# Shaping a minibinder against an IraD/Gp25-like domain-containing protein

The binder covers a surface of the IraD/Gp25-like domain-containing protein made mostly of loops, with a short stretch of helix. Aromatic and aliphatic side chains lie there among charged ones.

Target sequence: MNYKRTLALNPDGSFRVENGSPVWIDGAAAVEQELRTMLATIRGEDPFDEDHGLPVFEISGSPPAVVERGVRNTLLSDDRVASVDTVDVSDPGANRVTDVDVQVTLVDGEQLEFTSGVQA

Starting binder, a helical protein of 75 residues: SRKIIKEVLREFVKELLENMDNIEEVVDKGVKKVLEIEKKNKGAALKIYKKMYILLRTAQSDPSKIEEKLEKLLN

All structures and outcomes here are computed by a structure prediction model, not measured, so real binding may differ. Each design makes substitutions in the best binder so far, called the parent, and is compared with it. Substitutions carry forward only when a design becomes the parent.

## Tyr49→Leu

Q: Tyr49, in binder helix 3, rests against target Ser14 and Phe15. What happens with leucine there?

A: Predicted affinity falls steeply, and the binder can no longer be placed reliably. Leucine probably cannot reproduce the broad aromatic face that tyrosine offers Phe15.

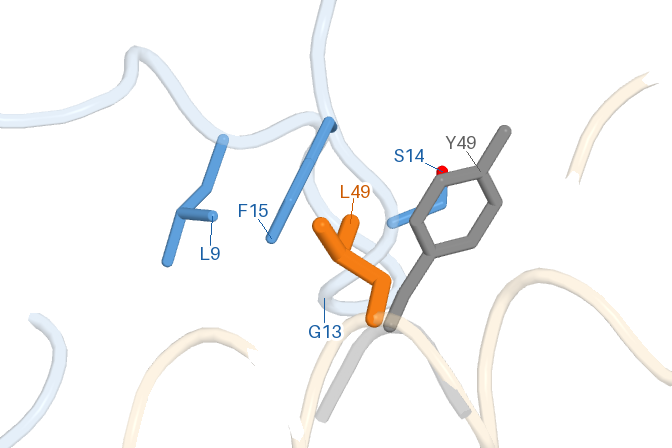
Tyr49→Leu laid onto the parent's pose, with the old side chain gray, the new one orange, and target Leu9, Gly13, Ser14 and Phe15 blue. Here and below, any dashes link polar atoms that lie close in one sampled model; the text goes by what most predictions agree on, which may be fewer bonds.

## Glu68→Trp

Q: Glu68, in binder helix 4, has no regular partner on the target. What does tryptophan do?

A: Computed binding stays about level. The new ring reaches target Phe48, but that contact apparently adds little.

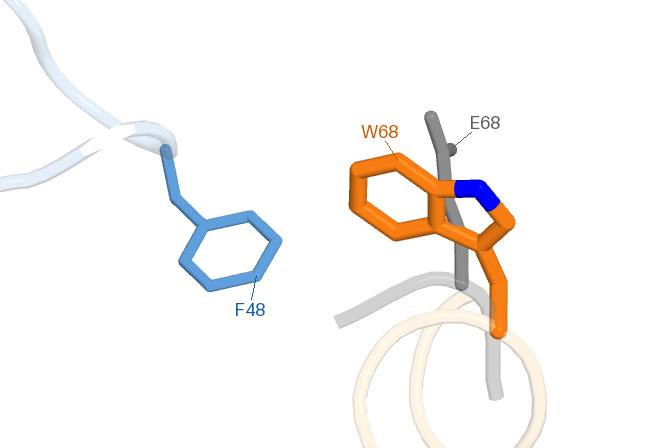
Glu68→Trp with target Phe48.

## Glu24→Asn and Lys69→Gln

Q: Glu24, in binder helix 2, forms a salt bridge with target Arg5 and lies against target Trp24. Binder Lys69, in helix 4, grazes target Phe48. What if both become neutral amides?

A: The predicted loss is large, leaving no dependable binding position. Asparagine is shorter than glutamate and uncharged, so losing the salt bridge is a plausible cause, though the two substitutions are not separated.

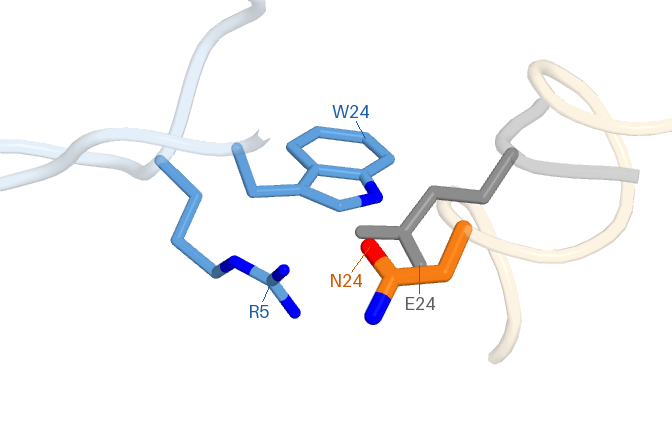
Glu24→Asn with target Arg5 and Trp24.

## Lys72→Leu

Q: Lys72, in binder helix 4, leans on target Phe48. How does leucine compare?

A: The modelled interaction is essentially unchanged. Leucine keeps the contact, suggesting that either hydrocarbon chain serves against this ring.

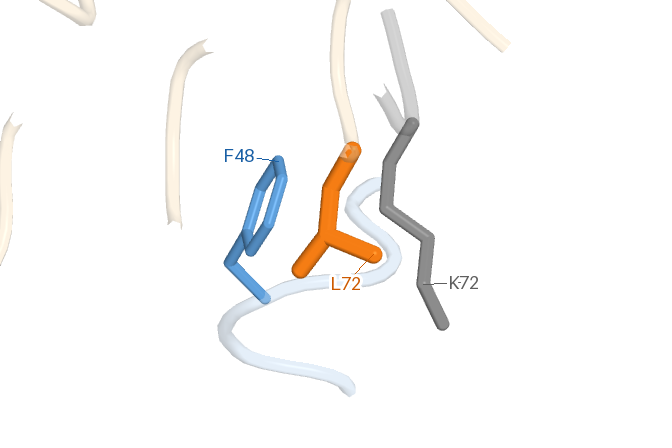
Lys72→Leu with target Phe48.

## Lys69→Leu

Q: Binder Lys69 only brushes target Phe48. Does a hydrophobic replacement matter?

A: Predicted affinity holds steady. Leucine finds no lasting contact, and binder Gln60 loses a backbone hydrogen bond to target Lys4. Neither interaction seems decisive.

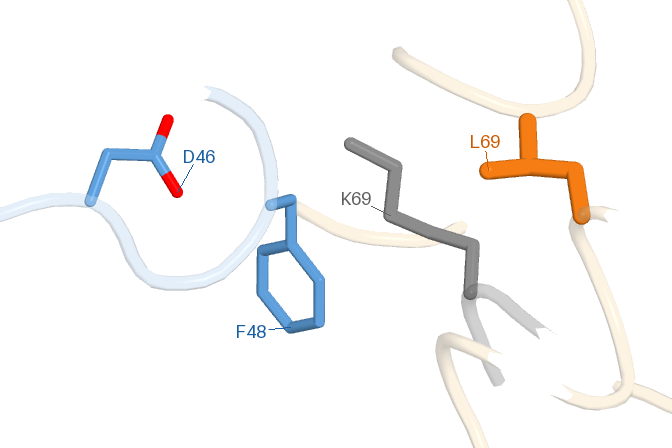
Lys69→Leu with target Asp46 and Phe48.

## Glu68→Leu

Q: Binder Glu68 still lacks a steady target contact. How does leucine fare here?

A: There is no clear predicted gain or loss. Leucine does not engage the target either, although binder Tyr53 adds a hydrogen bond to target Gln33. Position 68 appears tolerant.

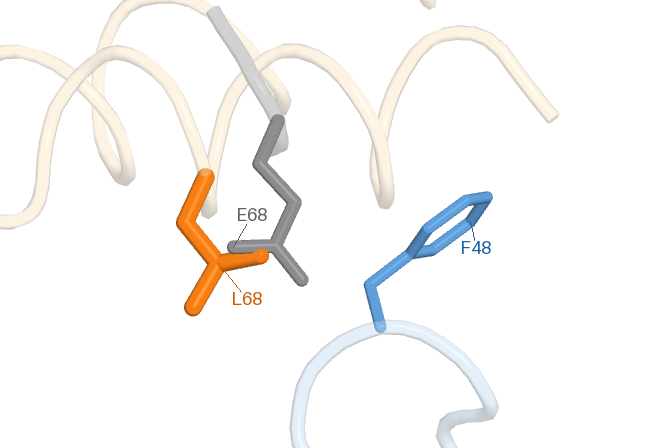
Glu68→Leu with target Phe48.

## Lys51→Gly

Q: Lys51, in binder helix 3, makes no consistent target contact. What follows from removing its side chain?

A: Computed binding goes up, and this design becomes the parent. Glycine makes no steady contact itself. Elsewhere, binder Lys42 gains a salt bridge to target Asp12, binder Glu24 settles against target Arg5, and binder Tyr53 hydrogen-bonds to target Gln33. Binder Leu35 and Leu46 lose touch with target Val17 and Gly13, respectively. Glycine usually destabilizes helices, so the benefit may come from a small repositioning once lysine is gone.

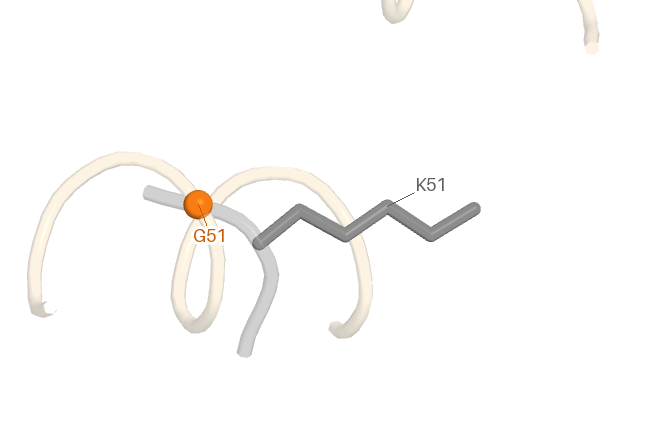
Lys51→Gly, with no target residue near enough to draw.

## Leu35→Gln

Q: Leu35, in binder helix 2, now has no stable target contact. What does polar glutamine change?

A: Predicted affinity hardly moves. Glutamine skims target Val17, while binder Glu38 comes near target Asp12, which is also negative. Neither shift seems to count for much.

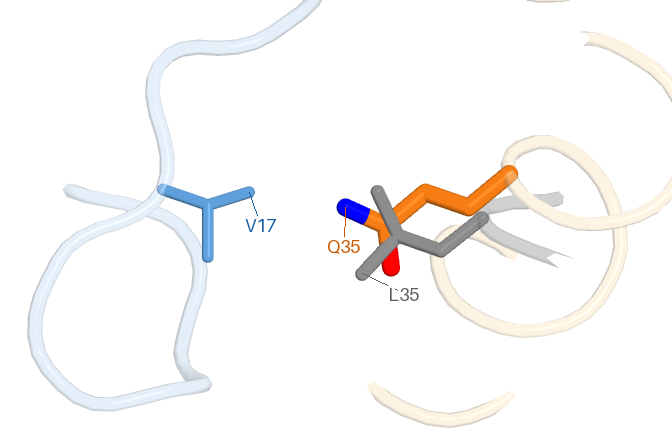
Leu35→Gln with target Val17.

## Lys50→Arg

Q: Lys50, in binder helix 3, lies against target Phe48. Does the kind of positive side chain matter?

A: The modelled interaction gets stronger, making this the new parent. Arginine contacts target Asp46, Phe48 and His52 and forms a salt bridge with Asp46. Its flat, far-reaching guanidinium group probably suits this acidic and aromatic patch. Binder Tyr53 trades hydrogen bonds to target Thr6 and Gln33 for packing against Thr6, and binder Glu38 approaches target Asp12.

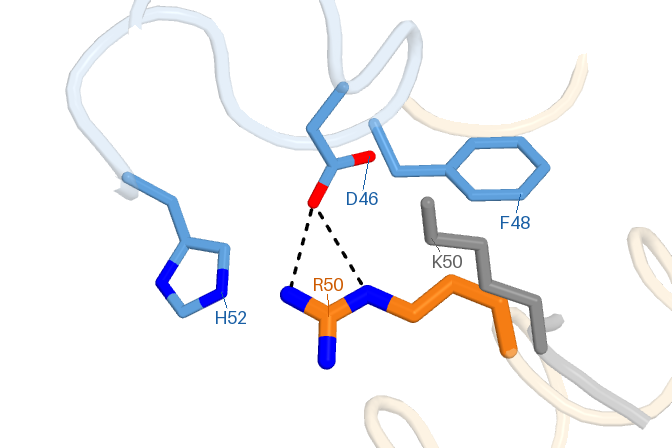
Lys50→Arg with target Asp46, Phe48 and His52.

## Tyr53→Gln and Gln60→Val

Q: In binder helix 3, Tyr53 touches target Thr6, Leu9 and Phe15 and hydrogen-bonds to target Glu34, while Gln60 bonds to the backbone of target Arg5. What if both are replaced?

A: This design is expected to be a much weaker binder. Gln53 retains only Leu9 and Phe15, and Val60 meets target Lys4. Both hydrogen bonds and an aromatic ring disappear, which likely explains the result, but the blame cannot be apportioned.

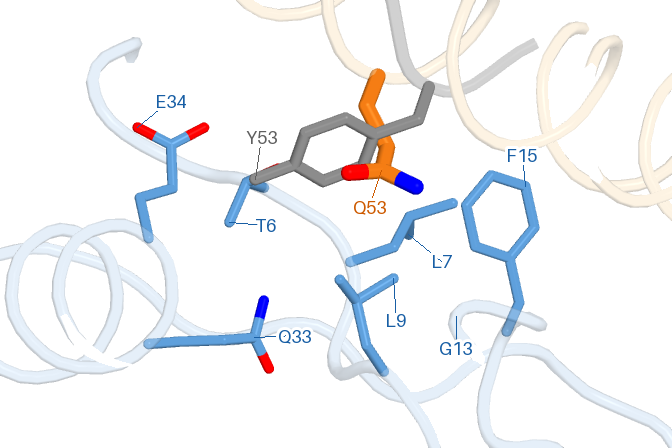
Tyr53→Gln with target residues including Thr6, Leu9, Phe15 and Glu34.

## Lys14→Arg

Q: Lys14, in binder helix 1, has no steady partner on the target. What does arginine do here?

A: Computed binding is much the same, presumably because arginine keeps the charge and also stays outside the interface.

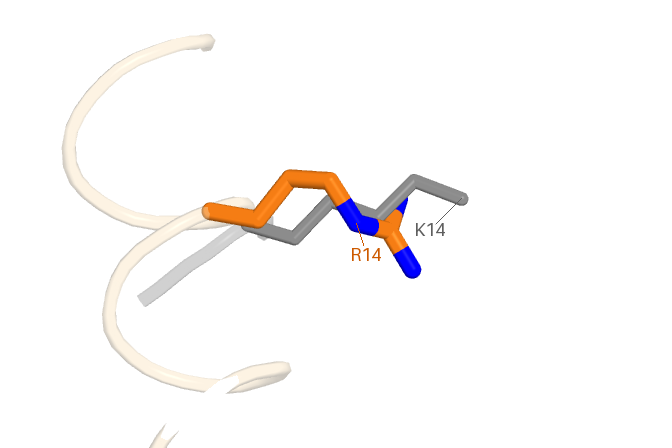
Lys14→Arg, with no target residue close enough to show.

## Gly51→Tyr

Q: Binder Gly51 now lightly touches target Phe48. What happens with a large aromatic side chain?

A: Predicted affinity falls. Tyrosine finds no steady contact, and neighboring binder Arg50 loses its salt bridge to target Asp46 and its contact with Phe48. Binder Lys69 now meets Phe48, and binder Tyr53 regains hydrogen bonds to target Thr6 and Gln33, without compensating. The bulky ring may push Arg50 out of position.

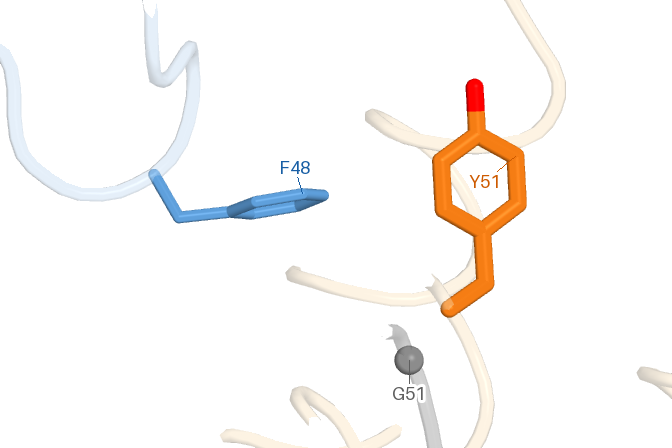
Gly51→Tyr with target Phe48.

## Gly51→Ile

Q: Starting again from binder Gly51 and its faint contact with target Phe48, how does isoleucine fare?

A: The modelled interaction is about as strong as before. Isoleucine rests on Phe48, while binder Leu56 loses contact with target Trp24. Glycine is thus not required, and leaving binder Arg50 undisturbed may matter more.

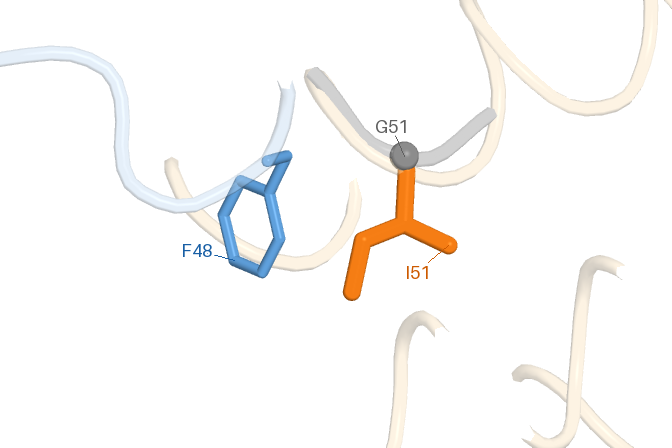
Gly51→Ile with target Phe48.

## Leu35→Gln and Ser61→Glu

Q: Binder Leu35 has no lasting target contact, while Ser61, in binder helix 3, sits against target Lys4. What do these substitutions do together?

A: They bring a predicted gain, and both join the parent. Gln35 grazes target Val17, Glu61 has no steady contact, and binder Ile23 now meets target Trp24. Leu35→Gln alone makes little difference in an earlier parent, hinting at Glu61 or the combination, but the contacts offer no clear explanation.

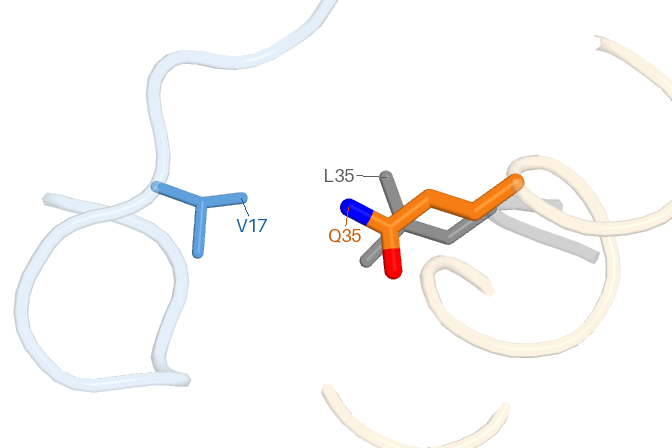
Leu35→Gln with target Val17.

## Arg50→Ile and Leu73→Phe

Q: Binder Arg50 pairs with target Asp46 and touches target Phe48 and His52. Leu73, in binder helix 4, also touches Phe48. How do isoleucine and phenylalanine compare?

A: Computed binding goes down sharply. Ile50 makes no steady contact, whereas Phe73 stays on Phe48. New contacts from binder Tyr53 to target Gln33 and binder Glu61 to target Lys4 do not make up the difference. Losing arginine's charge and reach is the likelier cause, though it is not tested alone.

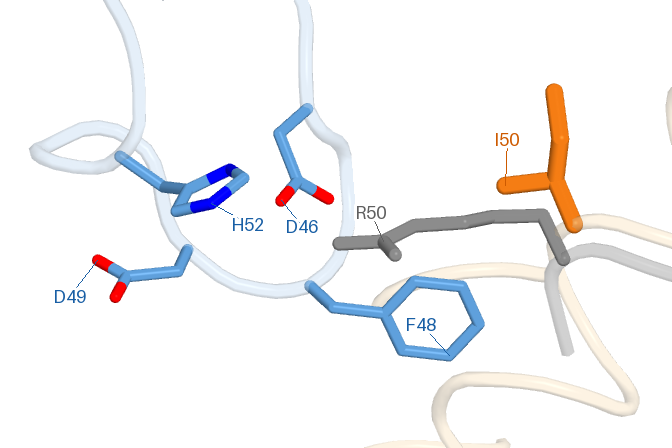
Arg50→Ile with target Asp46, Phe48, Asp49 and His52.

## Met20→Leu

Q: Met20, in a binder loop, has no regular target contact. Does leucine alter anything?

A: Predicted affinity stays roughly where it is. Leucine is similarly hydrophobic and finds no partner either, which probably explains why.

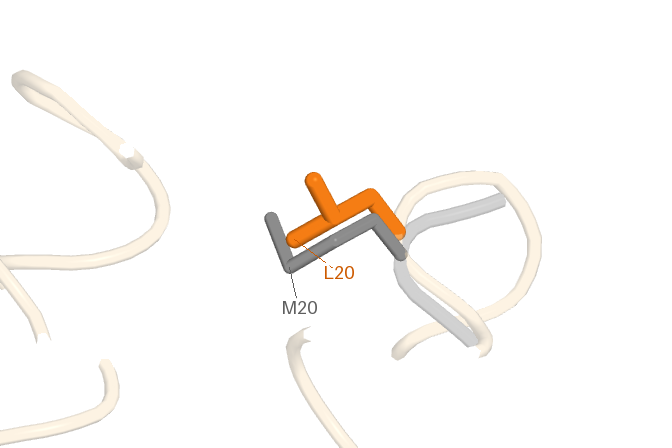
Met20→Leu, with no target residue within drawing range.

## Asp28→Ala and Gly30→Thr

Q: In binder helix 2, Asp28 just reaches target Pro22, and Gly30 has no steady contact. What comes of changing both?

A: Predicted affinity rises, and this design becomes the parent. Ala28 nestles against Pro22, while Thr30 stays off the target. A methyl group may suit proline's nonpolar ring better than a carboxylate does, and replacing glycine may steady the helix. Either or both could be responsible.

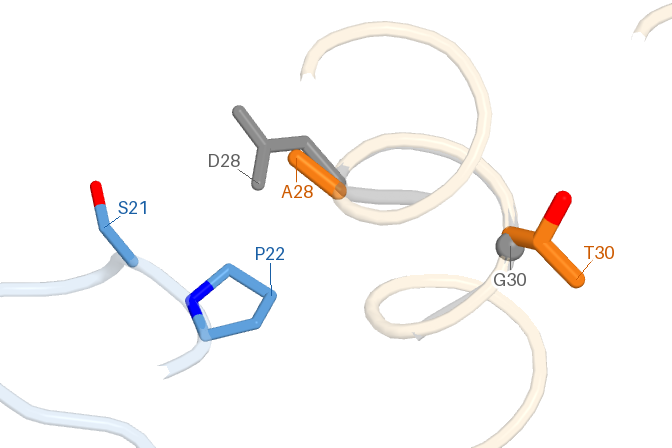
Asp28→Ala and Gly30→Thr with target Ser21 and Pro22.

## Lys47→Arg

Q: Lys47, in binder helix 3, brushes target Pro47 and Phe48. What is arginine's effect?

A: Computed binding is effectively unchanged. Arginine lies more fully against both residues, and the binder's own Leu9 reaches Phe48, but extra contact there again seems to add little.

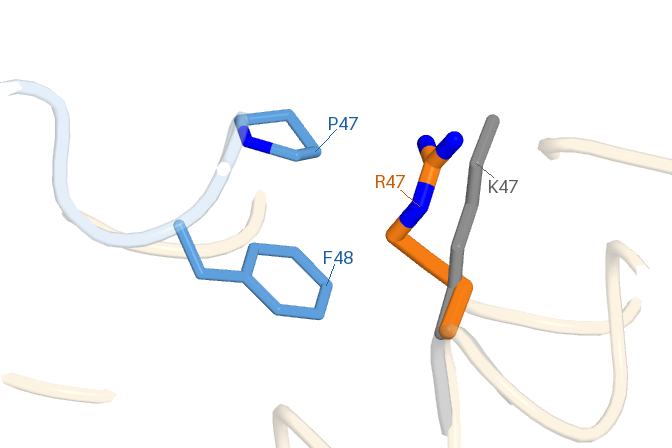
Lys47→Arg with target Pro47 and Phe48.

## The resulting binder

The best design combines Asp28→Ala, Gly30→Thr, Leu35→Gln, Lys50→Arg, Lys51→Gly and Ser61→Glu. It is expected to be a much stronger binder than the starting design, and its interface is predicted with confidence.

Final sequence: SRKIIKEVLREFVKELLENMDNIEEVVAKTVKKVQEIEKKNKGAALKIYRGMYILLRTAQEDPSKIEEKLEKLLN

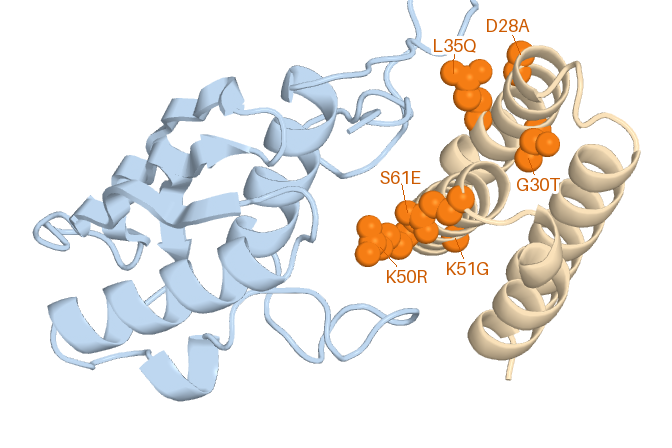
The whole final complex, with the target pale blue, the binder pale orange and side chains that differ from the start as orange spheres.

## What this target wants

The predictions favor an interface built around binder helix 3: tyrosine at 49 against target Ser14 and Phe15, arginine at 50 against target Asp46, Phe48 and His52, and probably tyrosine at 53, joining nonpolar packing to a hydrogen bond with target Glu34.

Nonpolar binder residues at 23, 27, 28, 31, 52 and 56 cover target Leu7, Phe15, Pro22 and Trp24. Around them, binder Glu24, Lys42 and Arg57 complement the charges of target Arg5, Asp12 and Glu34, and binder Gln60 bonds to the backbone of Arg5. These roles rest on modelled contacts rather than single substitutions.

The predictions argue against leucine at binder position 49, tyrosine at 51, and the paired substitutions that remove Glu24, Arg50 or Tyr53. They give little reward for simply crowding more side chains onto target Phe48.